# Nanobody edits against translation initiation factor 1A

The target is translation initiation factor 1A from Thermoprotei, possibly just one domain of it: MSEVRRIRLPAEGEMLGKVIQLVGDDRARVFCADGKVRVCRIPGRYRKRMWVREGDIVLVVPWDFQPNRADIVHKYEKNEVDELRKAGFSEVLDKLEREEII

The starting nanobody, numbered sequentially along its chain, is: QVQLQESGGGLVQPGGSLRLSCAASGRTSRIAPMSWFRQAPGKEREFVATALSSFGLPFYADSVQGRFTVSRDNAKNTVYLQMNSLKPEDTAVYYCAIVQQGEGYTVEEYWGQGTQVTVSS

The predicted pose of the binder on its target:
């Protein structure tokens, strides 16, 4: 049995971000890989099984009609962040941690 | 399943320019990032640049920021690395890589054979 790397990668319409501030009511401010800070929500279907904290790496999907807002659709655990780095996202993650996205 | 072919390497004087190409064939995801890495003799492979990231913008290693530009021609499924203001420390074999999502969230990683870039007087 091989230890195949399994990690959800960003798909079309998704981007990585770092949670920078919790704002209540299942919402958080997220510094996104495109350089923008968005108020993002945790959709109701995830509410009781996704708990985000400041500093967490997340996957967000901007809203169609209000792209300055987004949904959080995945939270990466620390070991998953390590796997993202191995999968070629190390530079992006470093810039998110420094908040120096172009 | 995916094959990558680099080209465009060569010998150039310091301060000169080169443009590398990486043509992808096979079952590629058009949103998968394509990356350039390089390896100098006796050193570990290091990241250079990523094109067409899901994050909307290309990313560069600090050592090449402002000198190198990555771009993509979707019609040809080819990524380019424009290298300007070349320095002797840029001497390396340059590799193209693609990392894409496989079934069951598996990670598929493909590499080209590399193209030599030599910067010397």

All structures here are computed, and every effect on binding is a prediction drawn from them rather than a measurement.

## CDR3 and the other binding loops

The first candidate is L52I+T106V. Binder L52, in CDR2, has no stable contact, while T106, in CDR3, rests against target V4 and R6. The thing to know about this pair is that it greatly weakens the predicted interaction. No reliable complex emerges, and either edit could be responsible. The starting design remains the baseline.

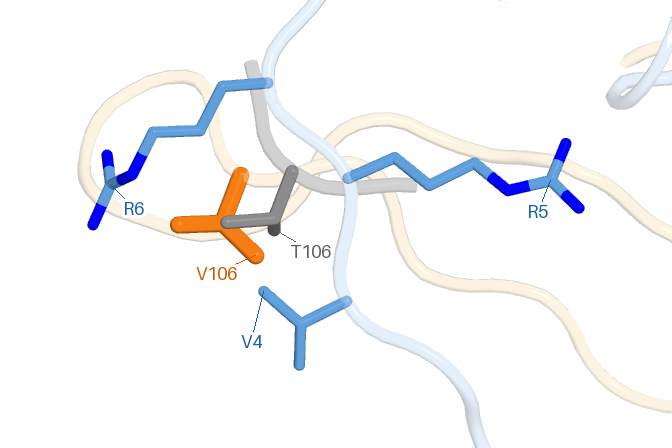
T106V beside target V4, R5 and R6, with the old side chain gray, the new one orange and the target's residues blue. Dashes in these pictures mark polar contacts in a single prediction; the text follows the consensus of the predictions, so the two can differ.

Next is L52I alone, at that same unengaged CDR2 position. The binder with L52I is predicted to roughly match the baseline. I52 grazes target V92, and binder F55 loses target P10. This hydrophobic swap seems tolerated, which shifts suspicion for the previous result toward T106V. It is not kept.

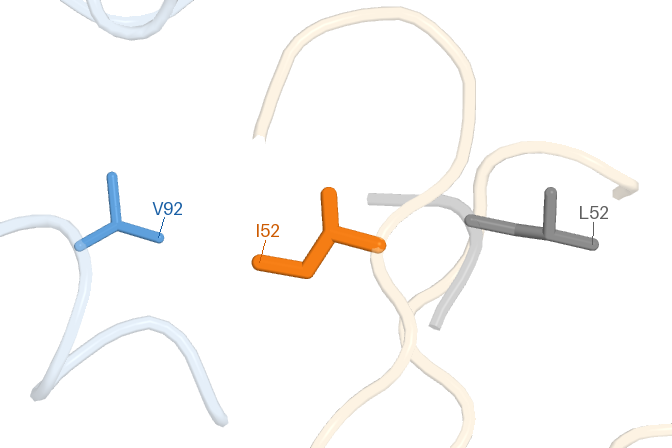
L52I beside target V92.

Y105V changes a CDR3 residue that hydrogen bonds backbone to backbone with target I7 and lies against target R8. The Y105V form is expected to grip far less tightly, and has no dependable pose. Valine has the same backbone groups, so the likely loss is the ring, a broad surface for an arginine to lie on.

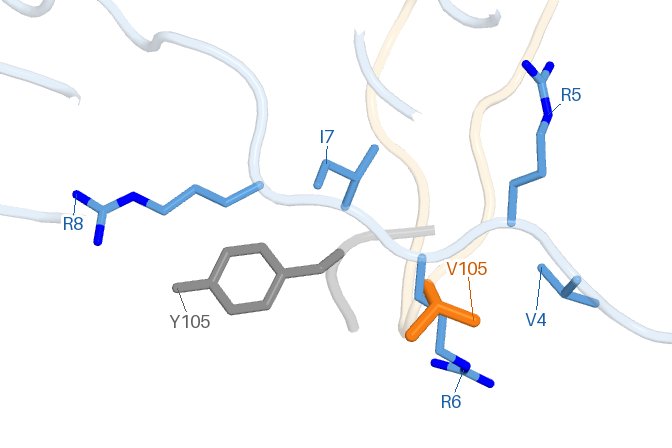
Y105V, overlaid on the earlier pose, with target R6, I7 and R8.

E109D shortens the CDR3 side chain that forms a salt bridge with target R5. Given E109D, the model would expect diminished binding. It offers no trustworthy pose. Aspartate keeps the charge but is one methylene shorter, so reach probably matters here.

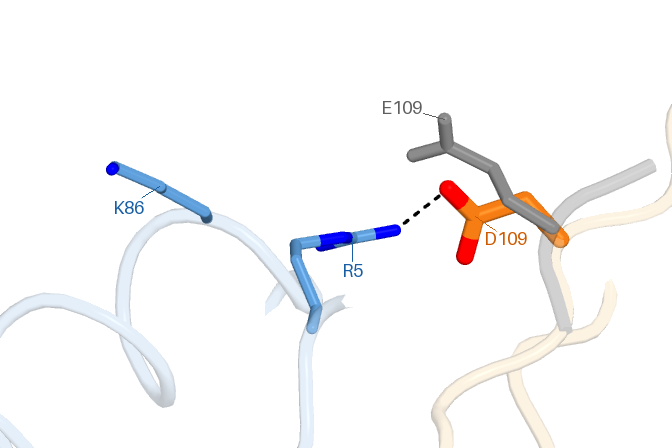
E109D with target R5 and K86.

L57V+V107L edits two loops. L57, in CDR2, touches target I102, and V107, in CDR3, both contacts target R5 and pairs with its backbone. The prediction: a much worse binder. Its placement is uncertain. Valine may fall short at 57, or leucine may suit the strand-like pairing less well than a beta-branched residue, but the pair cannot separate these ideas.

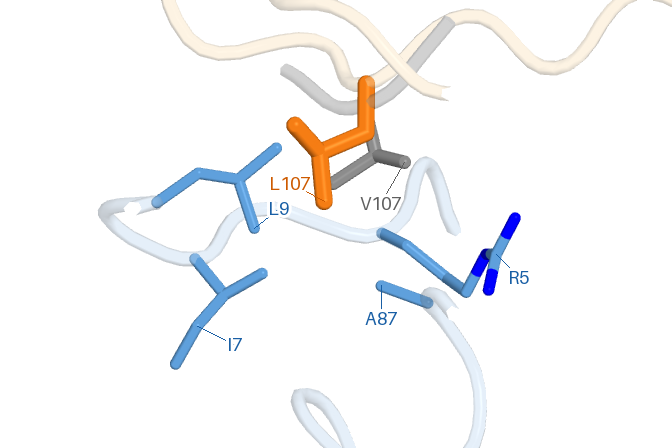
V107L, overlaid on the earlier pose, with target R5, I7, L9 and A87.

In I31N+T106Y, the outgoing residues are CDR1's I31, which touches target A11 and E12, and T106, which touches target V4 and R6. This variant's predicted interaction loses a great deal of strength against the baseline. Without a convincing pose, lost hydrophobic contact at 31 and excess bulk at 106 are both only possibilities.

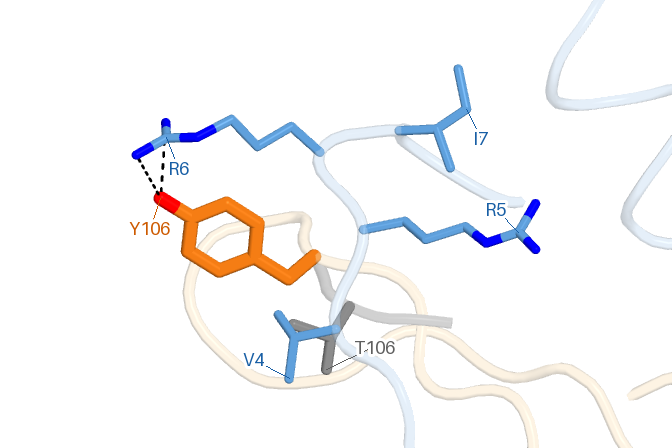
T106Y with target V4, R5, R6 and I7.

## CDR2 and the tip of CDR3

P58T replaces a CDR2 proline that has no regular contact with the target. The thing to know about P58T is that it greatly strengthens the predicted interaction. T58 makes no steady contact either, but its neighbours change partners: binder F55 trades target P10 for G13 and P62, and binder L57 gains target A33. Removing proline's backbone constraint probably lets the loop seat its hydrophobic residues better. This becomes the baseline.

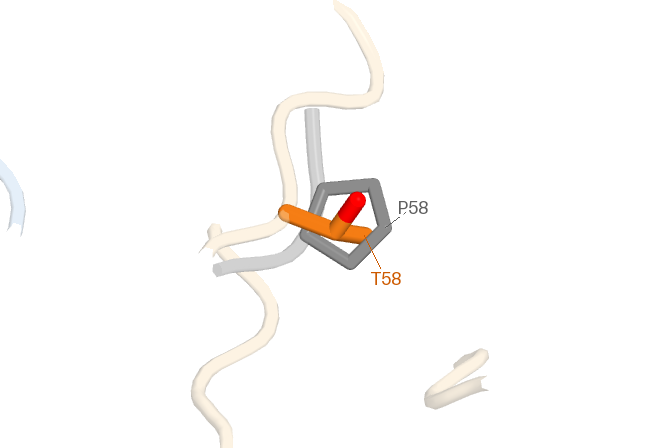
P58T, with no target residue near enough to be drawn.

L57G removes a side chain that now lies against target A33 and D34. The binder with L57G is predicted to underperform the baseline. Glycine holds no contact, and although binder L52 picks up target V92, that apparently does not compensate. The leucine's nonpolar bulk seems useful, and glycine may also loosen the loop.

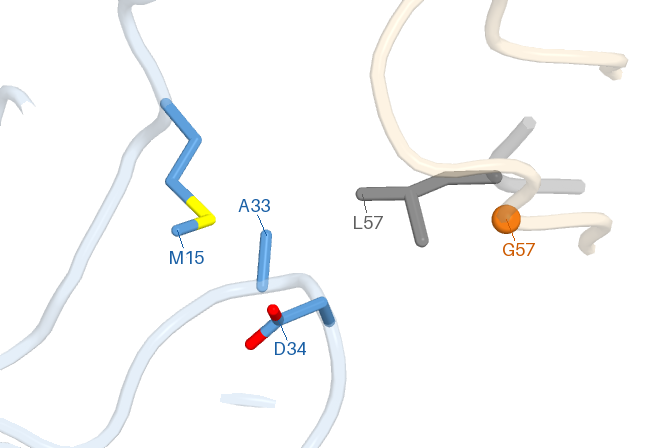
L57G with target M15, A33 and D34.

Then comes L52I+G104E. Binder L52 only brushes target F89 and V92, while G104, in CDR3, hydrogen bonds to target R6 through its backbone. This form is expected to grip more tightly. E104 keeps that bond and adds a salt bridge to the same arginine, I52 still only brushes its partners, and binder V107 gains target A87. The charge pair is the likelier cause, since L52I was neutral on the starting design, but G104E is never tested alone. Both edits join P58T in the baseline.

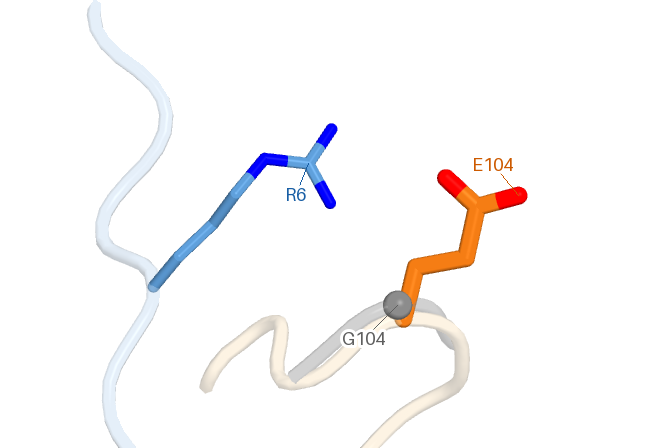
G104E with target R6.

## Around the target's N-terminal segment and its G13–M15 patch

Q101V+E104Y replaces two polar CDR3 residues. Q101 hydrogen bonds to the backbone of target I7 and L9 and leans on L9, while E104 holds target R6. Given this pair, the model would expect diminished binding. The pose shifts: V101 touches target L9 and A87 without the hydrogen bonds, Y104 has no lasting contact, and binder Y105 loses target I7 and R8. New contacts from binder I31, P33 and V99 apparently cannot replace the polar anchors, though the cost cannot be split between the edits. The baseline stands.

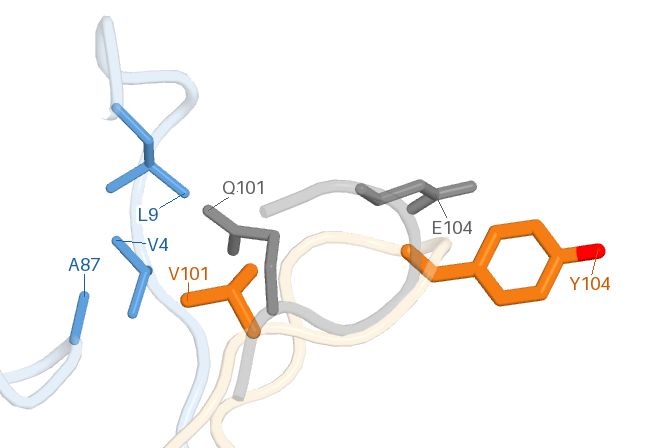
Q101V+E104Y with target V4, L9 and A87, the old binder overlaid on the new pose.

T106V now appears alone, with the threonine still against target V4 and R6. The prediction: a worse binder. Valine touches the same two residues, and binder F59 and D62 even gain target A33 and R98, respectively, so the contacts do not explain the drop. The edit swaps a hydroxyl for a methyl, suggesting that polarity helps here.

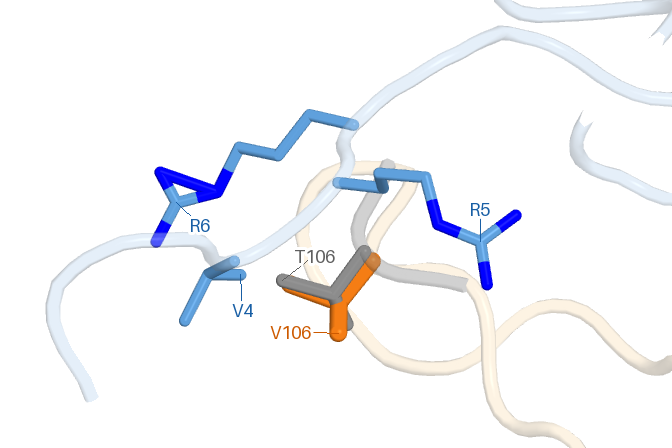
T106V with target V4, R5 and R6.

I31Y+Q101D changes the CDR1 residue touching target A11 and E12, along with the glutamine bonded to the backbone of target I7 and L9. The modelled interaction of this variant is far weaker than the baseline's, with no well-defined pose. Aspartate is shorter and lacks glutamine's hydrogen bond donor, but the larger ring at 31 could also be responsible.

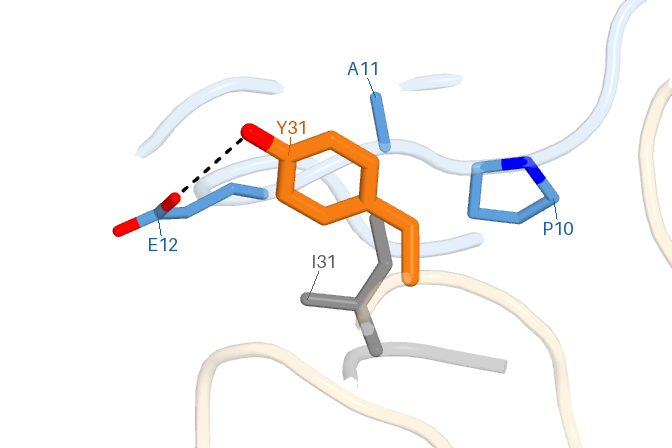
I31Y with target P10, A11 and E12.

F55H alters the CDR2 ring that sits on target G13, M15 and P62. The thing to know about F55H is that it sharply weakens the predicted interaction. Histidine makes no consistent contact, and binder R30 loses its salt bridge to target E12. This largely nonpolar patch seems to need a hydrophobic group, which the smaller, more polar ring supplies poorly.

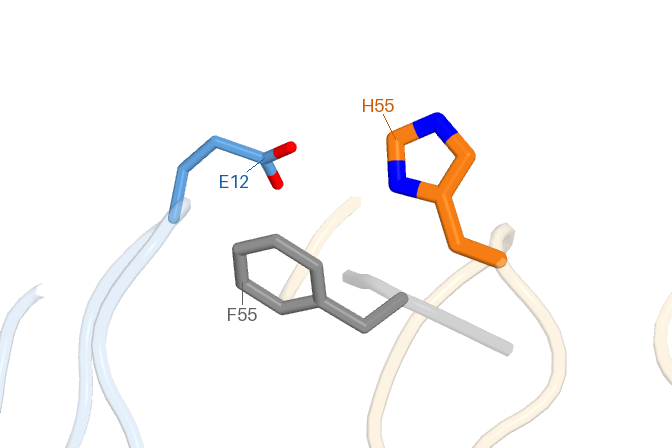
F55H with target E12, the old binder overlaid on the new pose.

Q100W enlarges a CDR3 residue that only skims target L9. The binder with Q100W is predicted to fall far short of the baseline, and cannot be placed with confidence. Light contact need not mean spare room: the indole may crowd the target or distort CDR3.

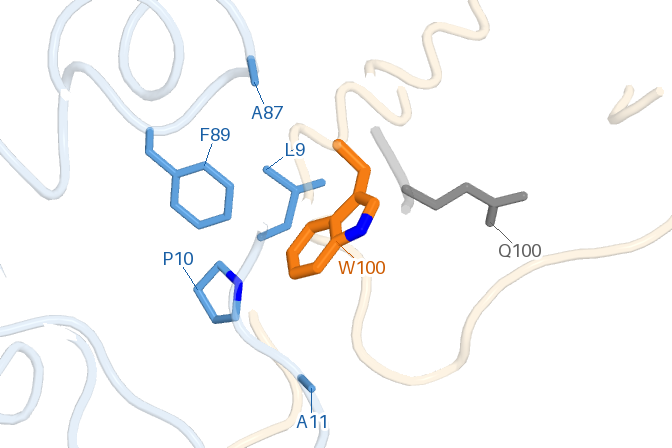
Q100W, overlaid on the earlier pose, with target L9, P10, A11, A87 and F89.

Q101Y is a lone edit of the glutamine that bonds to the backbone of target I7 and L9. The Q101Y form is expected to grip much less tightly. Tyrosine still touches target L9, but both hydrogen bonds go, as do binder E104's backbone bond to target R6 and the CDR1 contacts with target E12. Binder P33, I52 and S54 gain contacts without making up the loss. As with the valine and aspartate variants, the result fits a need for glutamine's amide.

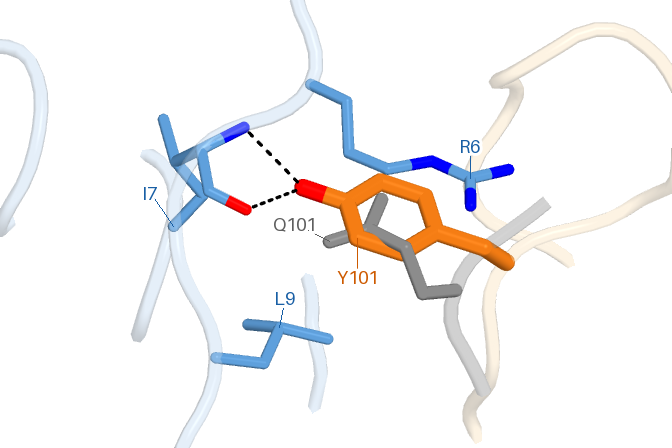
Q101Y with target R6, I7 and L9, the old binder overlaid on the new pose.

## CDR1 and the contacts on either side

A32V enlarges a CDR1 alanine with no steady partner on the target. Given A32V, the model would expect greatly improved binding. V32 packs against target L9 and F89, and binder I52 now settles on F89 too. Binder R30 trades its salt bridge with target E12 for a hydrogen bond to the P10 backbone and contact with A11, while binder I31 lets go of A11 and E12. Two extra methyl groups probably fill a hydrophobic gap between residues far apart in the target's sequence. A32V joins the baseline.

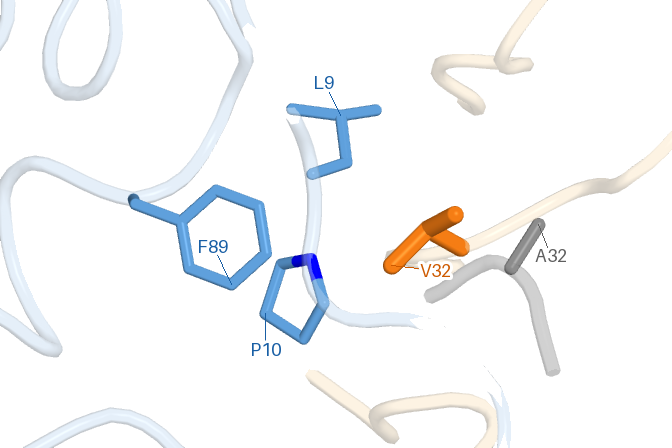
A32V with target L9, P10 and F89.

F55G strips away the ring that now covers target G13, E14, M15 and P62. The prediction: a worse binder. Glycine keeps none of those contacts. Binder F59 moves from target I101 to K95, while binder Y60 and D62 lose their bonds to that lysine. The phenylalanine appears to help position the neighbouring framework as well as cover its own patch.

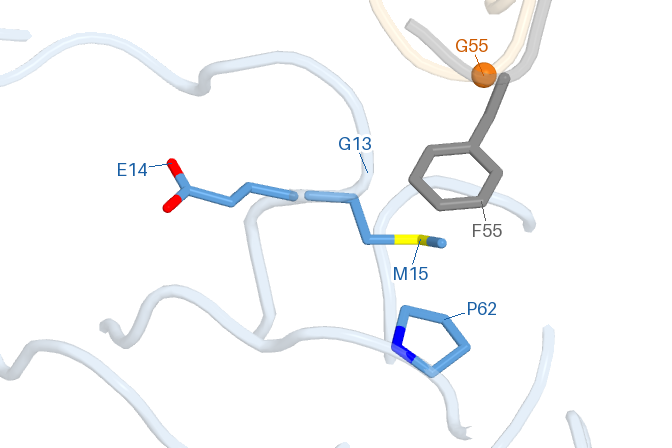
F55G with target G13, E14, M15 and P62.

T106Q puts a longer polar side chain where threonine meets target V4 and R6. The interaction made by the T106Q variant is predicted to keep about the baseline's strength. Glutamine retains only target V4, so packing on R6 looks dispensable. Taken with the valine result, this suggests polarity matters more than exact shape. The edit is not kept.

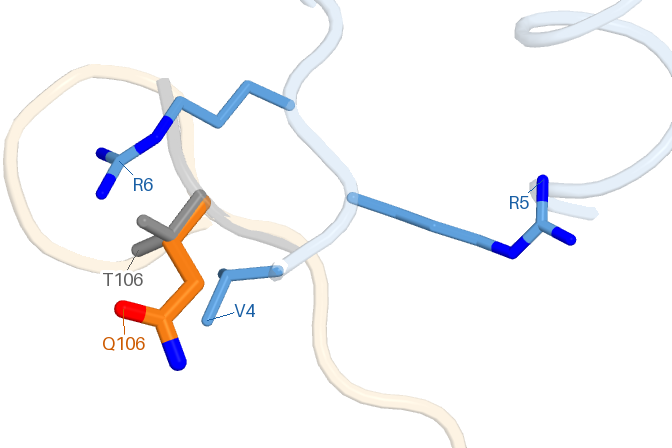
T106Q with target V4, R5 and R6.

## The whole interface

The best design is A32V+L52I+P58T+G104E, which has a confidently modelled interface and is predicted to bind far better than the start: QVQLQESGGGLVQPGGSLRLSCAASGRTSRIVPMSWFRQAPGKEREFVATAISSFGLTFYADSVQGRFTVSRDNAKNTVYLQMNSLKPEDTAVYYCAIVQQGEEYTVEEYWGQGTQVTVSS

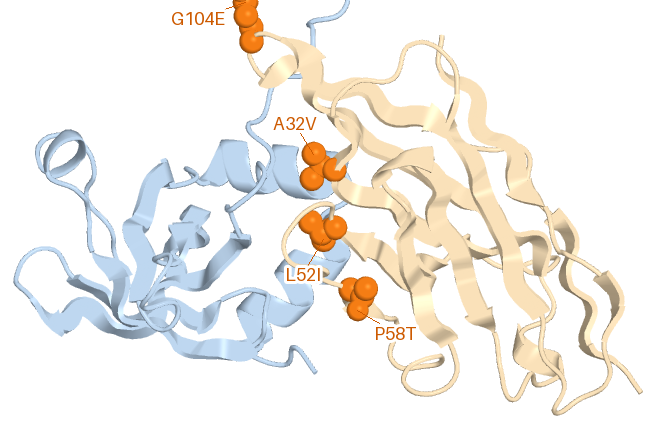
The final complex, with the target pale blue, the binder pale orange and the side chains that differ from the start as orange spheres.

Along the target's N-terminal segment, the predictions favor a CDR3 that pairs with the backbone and complements the arginines. Binder Y105 and V107 bond to the backbone of target I7 and R5, with the tyrosine ring against R8, and Q101 supplies an amide to the backbone of I7 and L9. Glutamate suits position 104, opposite target R6. It also beats aspartate at 109 in the starting design, although that salt bridge to target R5 is not among the final contacts. Position 106 does best with threonine or glutamine.

Elsewhere they favor well-fitted hydrophobic side chains: binder V32 against target L9 and F89, F55 over M15 and P62, and L57 by A33 and D34. Threonine in place of proline at 58 seems to help those CDR2 residues settle. The edits they disfavor are those that replace the amide at 101, put tryptophan at 100 or valine at 106, shrink 57 or 105, or make 55 smaller or more polar.